Client: The site on my target features an arginine on a helix, beside a patch of hydrophobic strand residues. The target is the inhibitor of vertebrate lysozyme from Methyloceanibacter superfactus, or possibly one domain of it.

Target sequence: MLAGETPPEWVTTFGATLDGPPTPTIPVPLDGETYTLGFTCKANDCEANQLYVLFAPQARDAWGMLASPEGISWLGRPNKRIQDAITDALRK

Starting nanobody, numbered sequentially along the chain: EVKLVESGGGLVQPGGSLRLSCAASGSISSLTLMGWYRQTPGKQRDLVADILIAGNTSYGDSVKGRFTISRDNTKNTVYLQMNSLKPEDTAVYYCYGKNFLREPYWGQGTQVTVSS

Consultant: However plausible, the structures and binding effects here are computed, not measured. That arginine, target R91, starts in a salt bridge with binder D50. Binder L52 rests on the same helix, while F100 in CDR3 lies against target I26, L37, F39 and Y52.

Client: Would A54S make the binder better?

Consultant: Probably not; predicted binding looks unchanged. This CDR2 alanine touches target M65 and I72, whereas serine touches T87. With binder I28 and T32 also gaining contacts, the exchange seems even. Alanine stays.

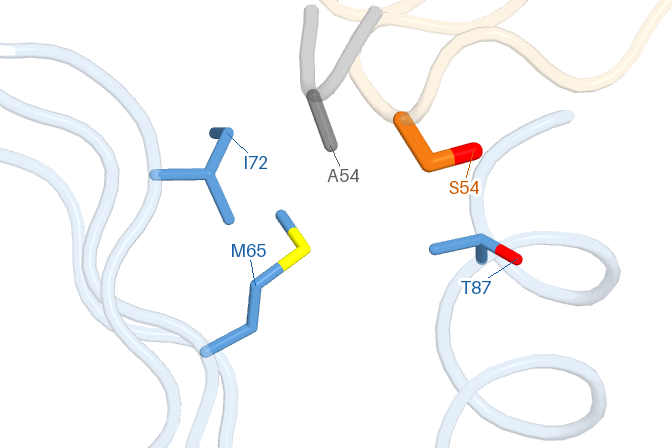
A54S with target M65, I72 and T87, showing the old side chain in gray, the new in orange and target residues in blue. Each close-up shows one of several predicted models, with close polar atoms joined by dashes; the text goes by what most predictions agree on, which may be fewer bonds.

Client: Explain what N56F does to binding.

Consultant: It enhances predicted binding and is carried forward. The CDR2 ring keeps asparagine's contact with target T87, and its backbone hydrogen-bonds to R91. The binder shifts, bringing its I53 against target Q50 but costing some CDR3 contacts. A hydrophobic side chain plausibly suits this spot near target M65.

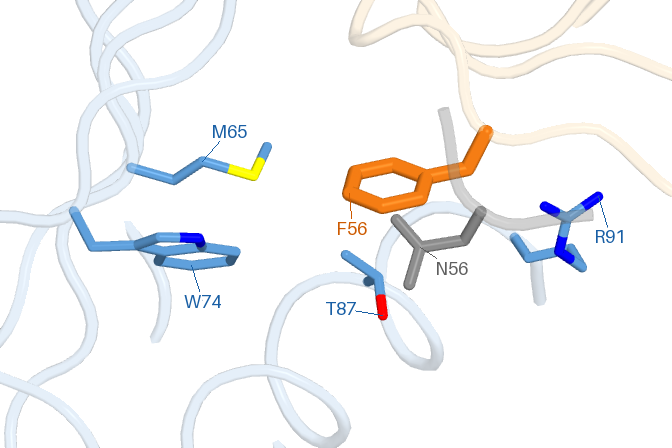
N56F with target M65, W74, T87 and R91.

Client: Indicate whether I53S/S58F raises, lowers or preserves binding.

Consultant: It raises predicted binding, giving the best design so far. In CDR2, I53 merely rests against target Q50 and Y52, whereas serine hydrogen-bonds to both. S58 only grazes target R91, while phenylalanine lies against it, as aromatic rings often do with arginine. Binder F56 loses its backbone bond. Either mutation could supply the gain.

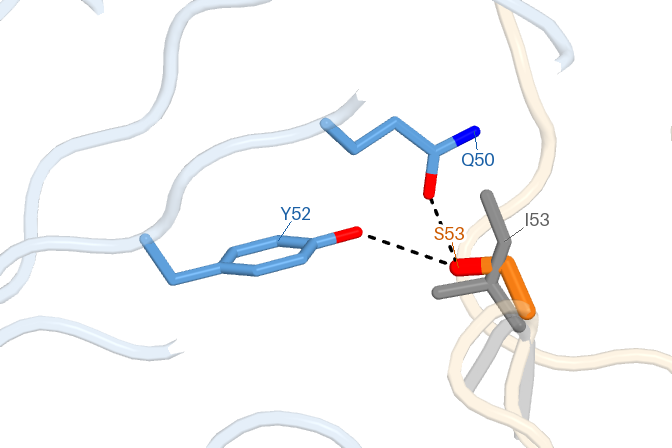
I53S with target Q50 and Y52.

Client: True or false: F100L is predicted to make it a weaker binder.

Consultant: True, it is predicted to be far weaker. The CDR3 ring nestles among target P24, T25, I26, L37, G38, F39, Y52 and L90. With leucine, no reliable binding arrangement emerges. Presumably a smaller, branched side chain cannot fill this pocket as the flat ring does.

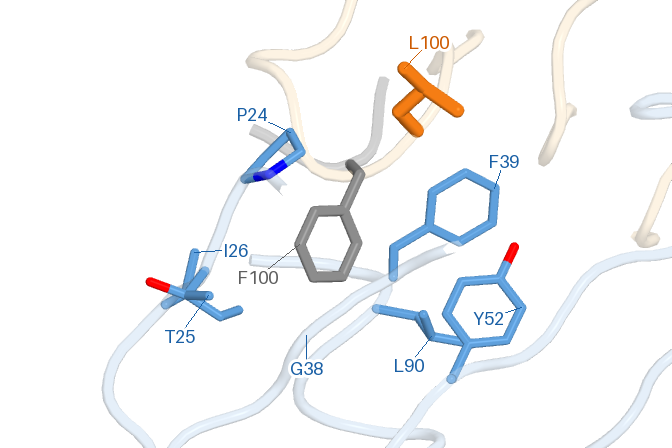
F100L with target P24, I26, F39, Y52 and L90.

Client: Is L33K expected to bind less well than the best design so far?

Consultant: Yes, much weaker binding is predicted. L33 in CDR1 leans on target R91, and the lysine mutant cannot be placed with confidence. A positive charge beside that arginine is probably repelled.

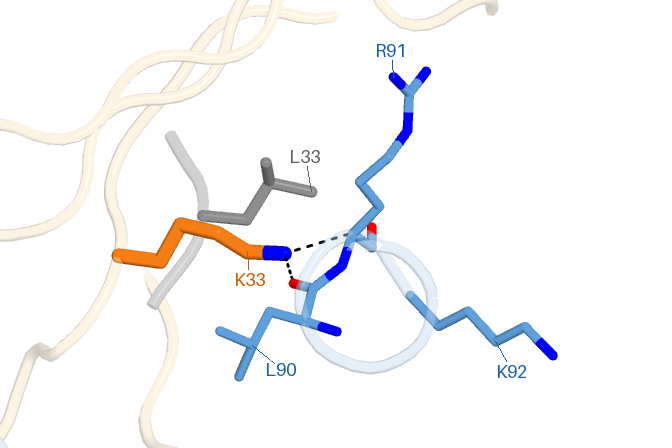
L33K with target L90, R91 and K92.

Client: Does S29G/L52F enhance binding?

Consultant: No, it sharply reduces predicted binding. S29 in CDR1 only brushes target E47, and glycine makes no lasting contact. L52 in CDR2 fits against target T87, L90 and R91; phenylalanine keeps L90 and reaches M65 instead. The binder moves, and its S53 loses the bond to target Y52. The ring may be too bulky, though the glycine could also contribute.

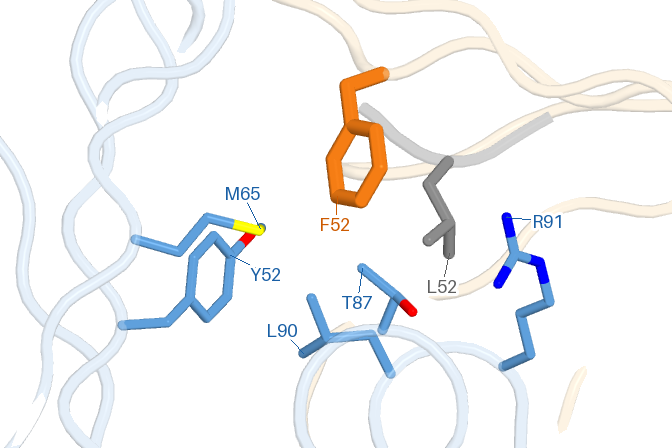
L52F with target M65, T87, L90 and R91.

Client: Would D50S make the binder better?

Consultant: Probably not; the prediction looks far worse. Serine cannot supply this CDR2 aspartate's salt bridge to target R91, and no dependable complex emerges. The charge pair likely anchors the interface.

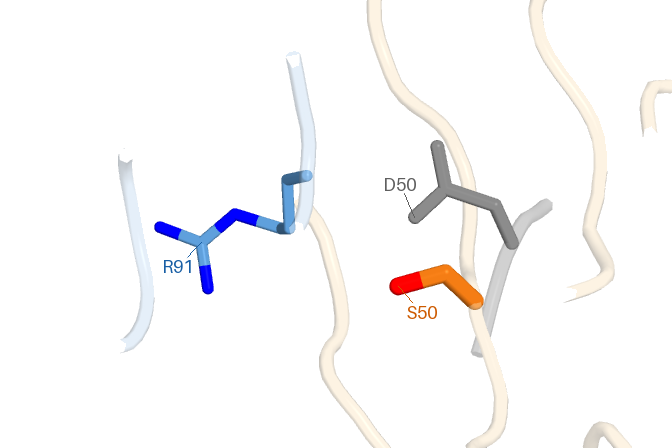
D50S with target R91.

Client: What does F58V do to binding?

Consultant: It severely impairs predicted binding. Valine still touches target R91, but binder K98 loses its hydrogen bond to that residue's backbone. Contact alone seems insufficient: the arginine probably benefits from the ring's broad face.

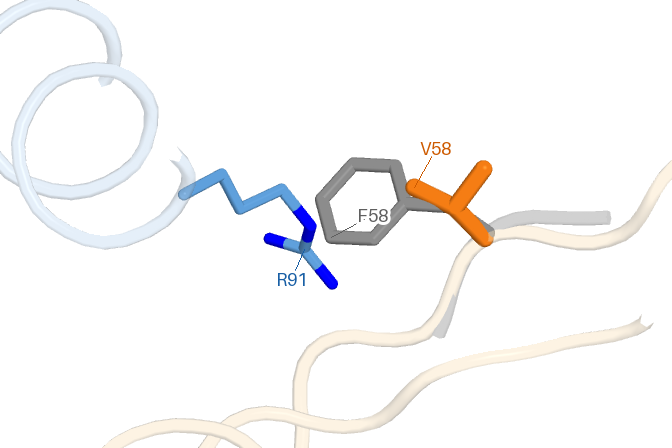
F58V with target R91.

Client: Does S29G/R102K raise, lower or preserve binding?

Consultant: It lowers predicted binding greatly. R102 in CDR3 hydrogen-bonds to the backbone of target A89 and lies against K92. Lysine holds neither contact, and glycine loses serine's light touch on target E47. The binder shifts, pulling its L52 off the helix. Keeping the positive charge does not protect this mutant, but the two mutations' effects cannot be separated.

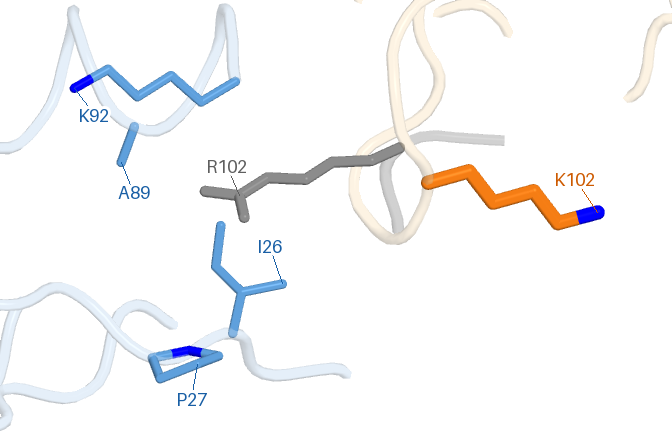
R102K with target I26, P27, A89 and K92.

Client: True or false: F100W weakens predicted binding.

Consultant: True, and by a wide margin in the prediction. Tryptophan keeps target P24, F39 and Y52 but loses the rest of the pocket, including I26, L37 and L90. Binder S53 also loses its bond to target Y52. With both leucine and tryptophan faring badly, the pocket appears to select for phenylalanine's size and shape.

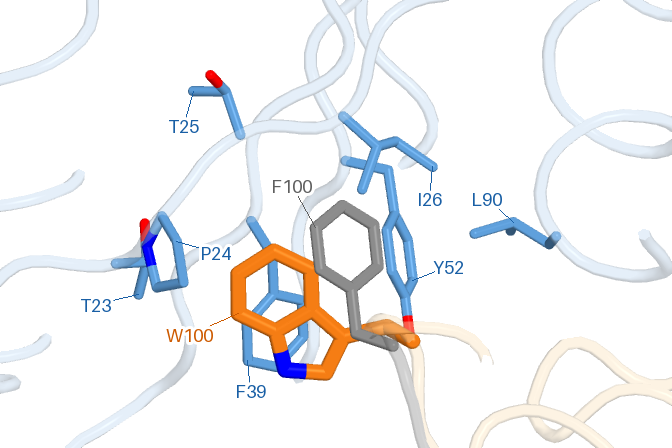
F100W with target P24, I26, F39, Y52 and L90.

Client: Is R102A predicted to bind less well?

Consultant: Yes, far weaker binding is expected. Alanine reaches neither target A89 nor K92. Binder L101 gains contacts, but binder L52 loses target T87 and R91. This mutant isolates the arginine, suggesting that its reach and hydrogen bonding help seat the binder at the helix end.

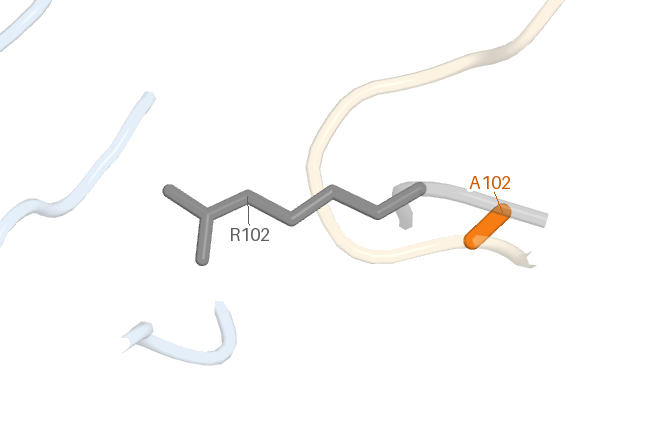
R102A, with the old binder laid onto the new pose and no target residue near enough to draw.

Client: Does S30L enhance binding?

Consultant: Yes, it greatly enhances predicted binding, and this becomes the best design so far. Serine in CDR1 hardly reaches target Q50, while leucine settles against it. The binder's framework joins in: N73 hydrogen-bonds to the backbone of target E47, and T74 touches that residue. Leucine probably fills a gap and steadies this edge.

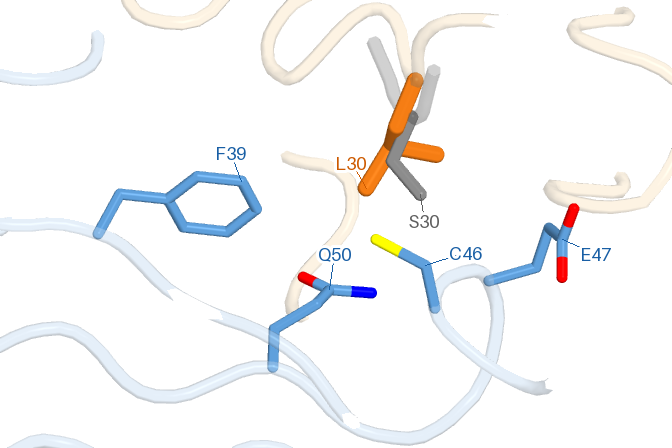
S30L with target F39, C46, E47 and Q50.

Client: Would L33G/F56Q improve the binder?

Consultant: Probably not; the prediction is far worse, with no trustworthy placement on the target. Glycine removes the side chain touching target R91. Polar glutamine replaces a ring that now covers target M65, I72 and T87. Losing either hydrophobic contact could be responsible.

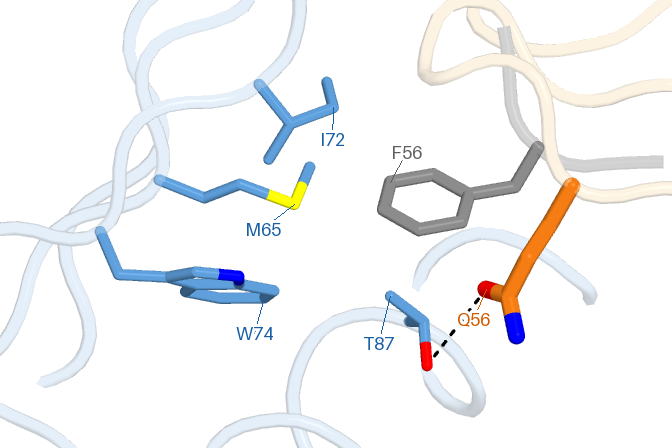
F56Q with target M65, I72, W74 and T87.

Client: Explain how D50Y affects binding.

Consultant: It badly impairs predicted binding. Tyrosine hydrogen-bonds to the backbone of target T87 and touches L90 and R91, but the salt bridge is gone. The binder shifts, its L30 leaving target Q50 and its L52 leaving T87 and L90. Neither small serine nor large tyrosine substitutes, which points to the negative charge.

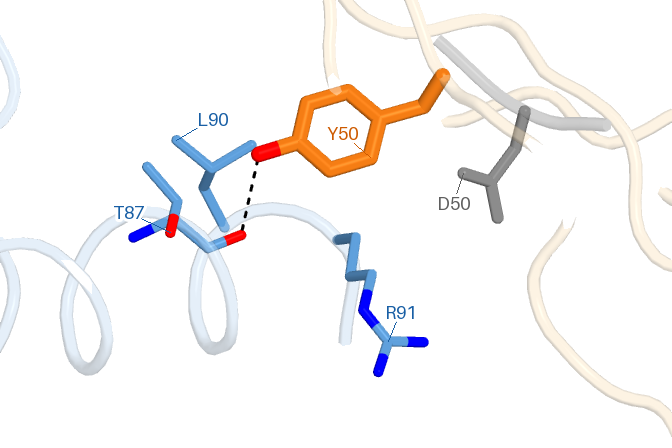
D50Y with target T87, L90 and R91.

Client: Indicate whether S53E/R102N raises, lowers or preserves binding.

Consultant: It lowers predicted binding steeply. Glutamate keeps serine's hydrogen bond to target Q50 but not the one to Y52. Asparagine loses arginine's bond to target A89 and only skims K92. The framework also lets go of target E47. Since R102A is costly alone, the glutamate's share is uncertain.

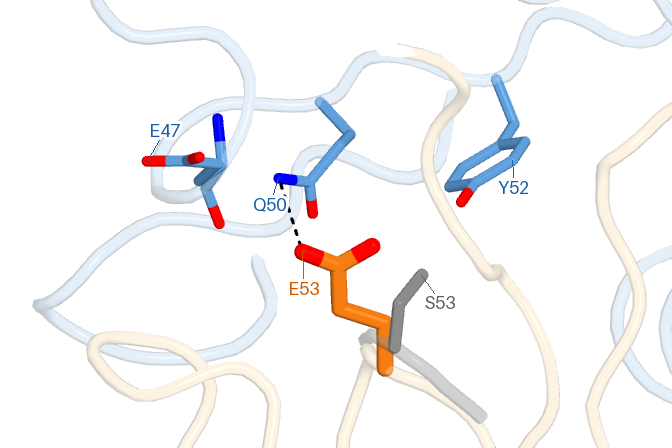
S53E with target E47, Q50 and Y52.

Client: True or false: F58V is predicted to weaken the design that now carries L30.

Consultant: True, predicted binding is again far weaker. Valine now scarcely reaches target R91. Binder S53 and A54 gain backbone bonds to target E47, but binder L30 loses target Q50, and binder L52 loses T87 and R91. The ring seems to help keep CDR2 on the helix.

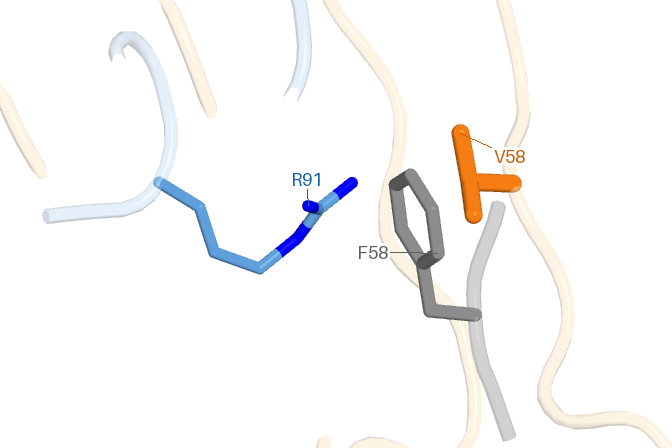
F58V with target R91.

Client: Would S53N be expected to bind less well?

Consultant: Yes, weaker binding is predicted. Like glutamate, asparagine bonds to target Q50 but misses Y52. Binder F56 also loses target M65, and binder N73 loses E47. Serine's short hydroxyl side chain apparently fits both partners where longer polar ones do not.

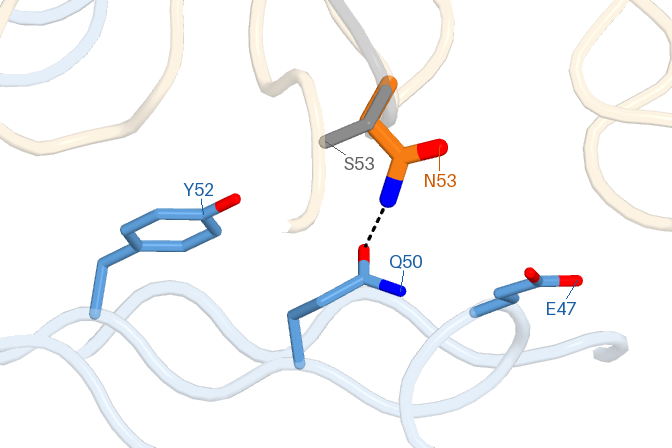
S53N with target E47, Q50 and Y52.

Client: Which design is best overall?

Consultant: The one with S30L/I53S/N56F/S58F. It is predicted to bind far better than the starting nanobody, with a confidently modelled interface.

Final sequence: EVKLVESGGGLVQPGGSLRLSCAASGSISLLTLMGWYRQTPGKQRDLVADILSAGFTFYGDSVKGRFTISRDNTKNTVYLQMNSLKPEDTAVYYCYGKNFLREPYWGQGTQVTVSS

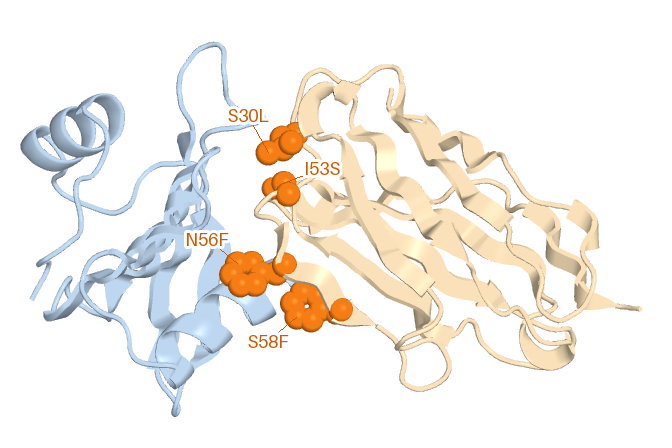
The final complex, with the target pale blue, the binder pale orange and side chains that differ from the start as orange spheres.

Client: What does this target want from a binder?

Consultant: The predictions favor surrounding target R91 with a negative charge from binder D50, an aromatic face from F58, and leucines at 33 and 52. They favor phenylalanine at binder 100 for the hydrophobic pocket, and another at 56 over target M65, I72 and T87. Around the edges, they favor a small serine at binder 53 for target Q50 and Y52, leucine at 30 against Q50, and arginine at 102 for the backbone of A89.

They argue against removing the charge at binder 50, putting lysine at 33, shrinking 58 or 102, resizing 100 or lengthening 53. Evidence against extra bulk at 52 or a polar side chain at 56 is less direct, because those mutations come paired with others.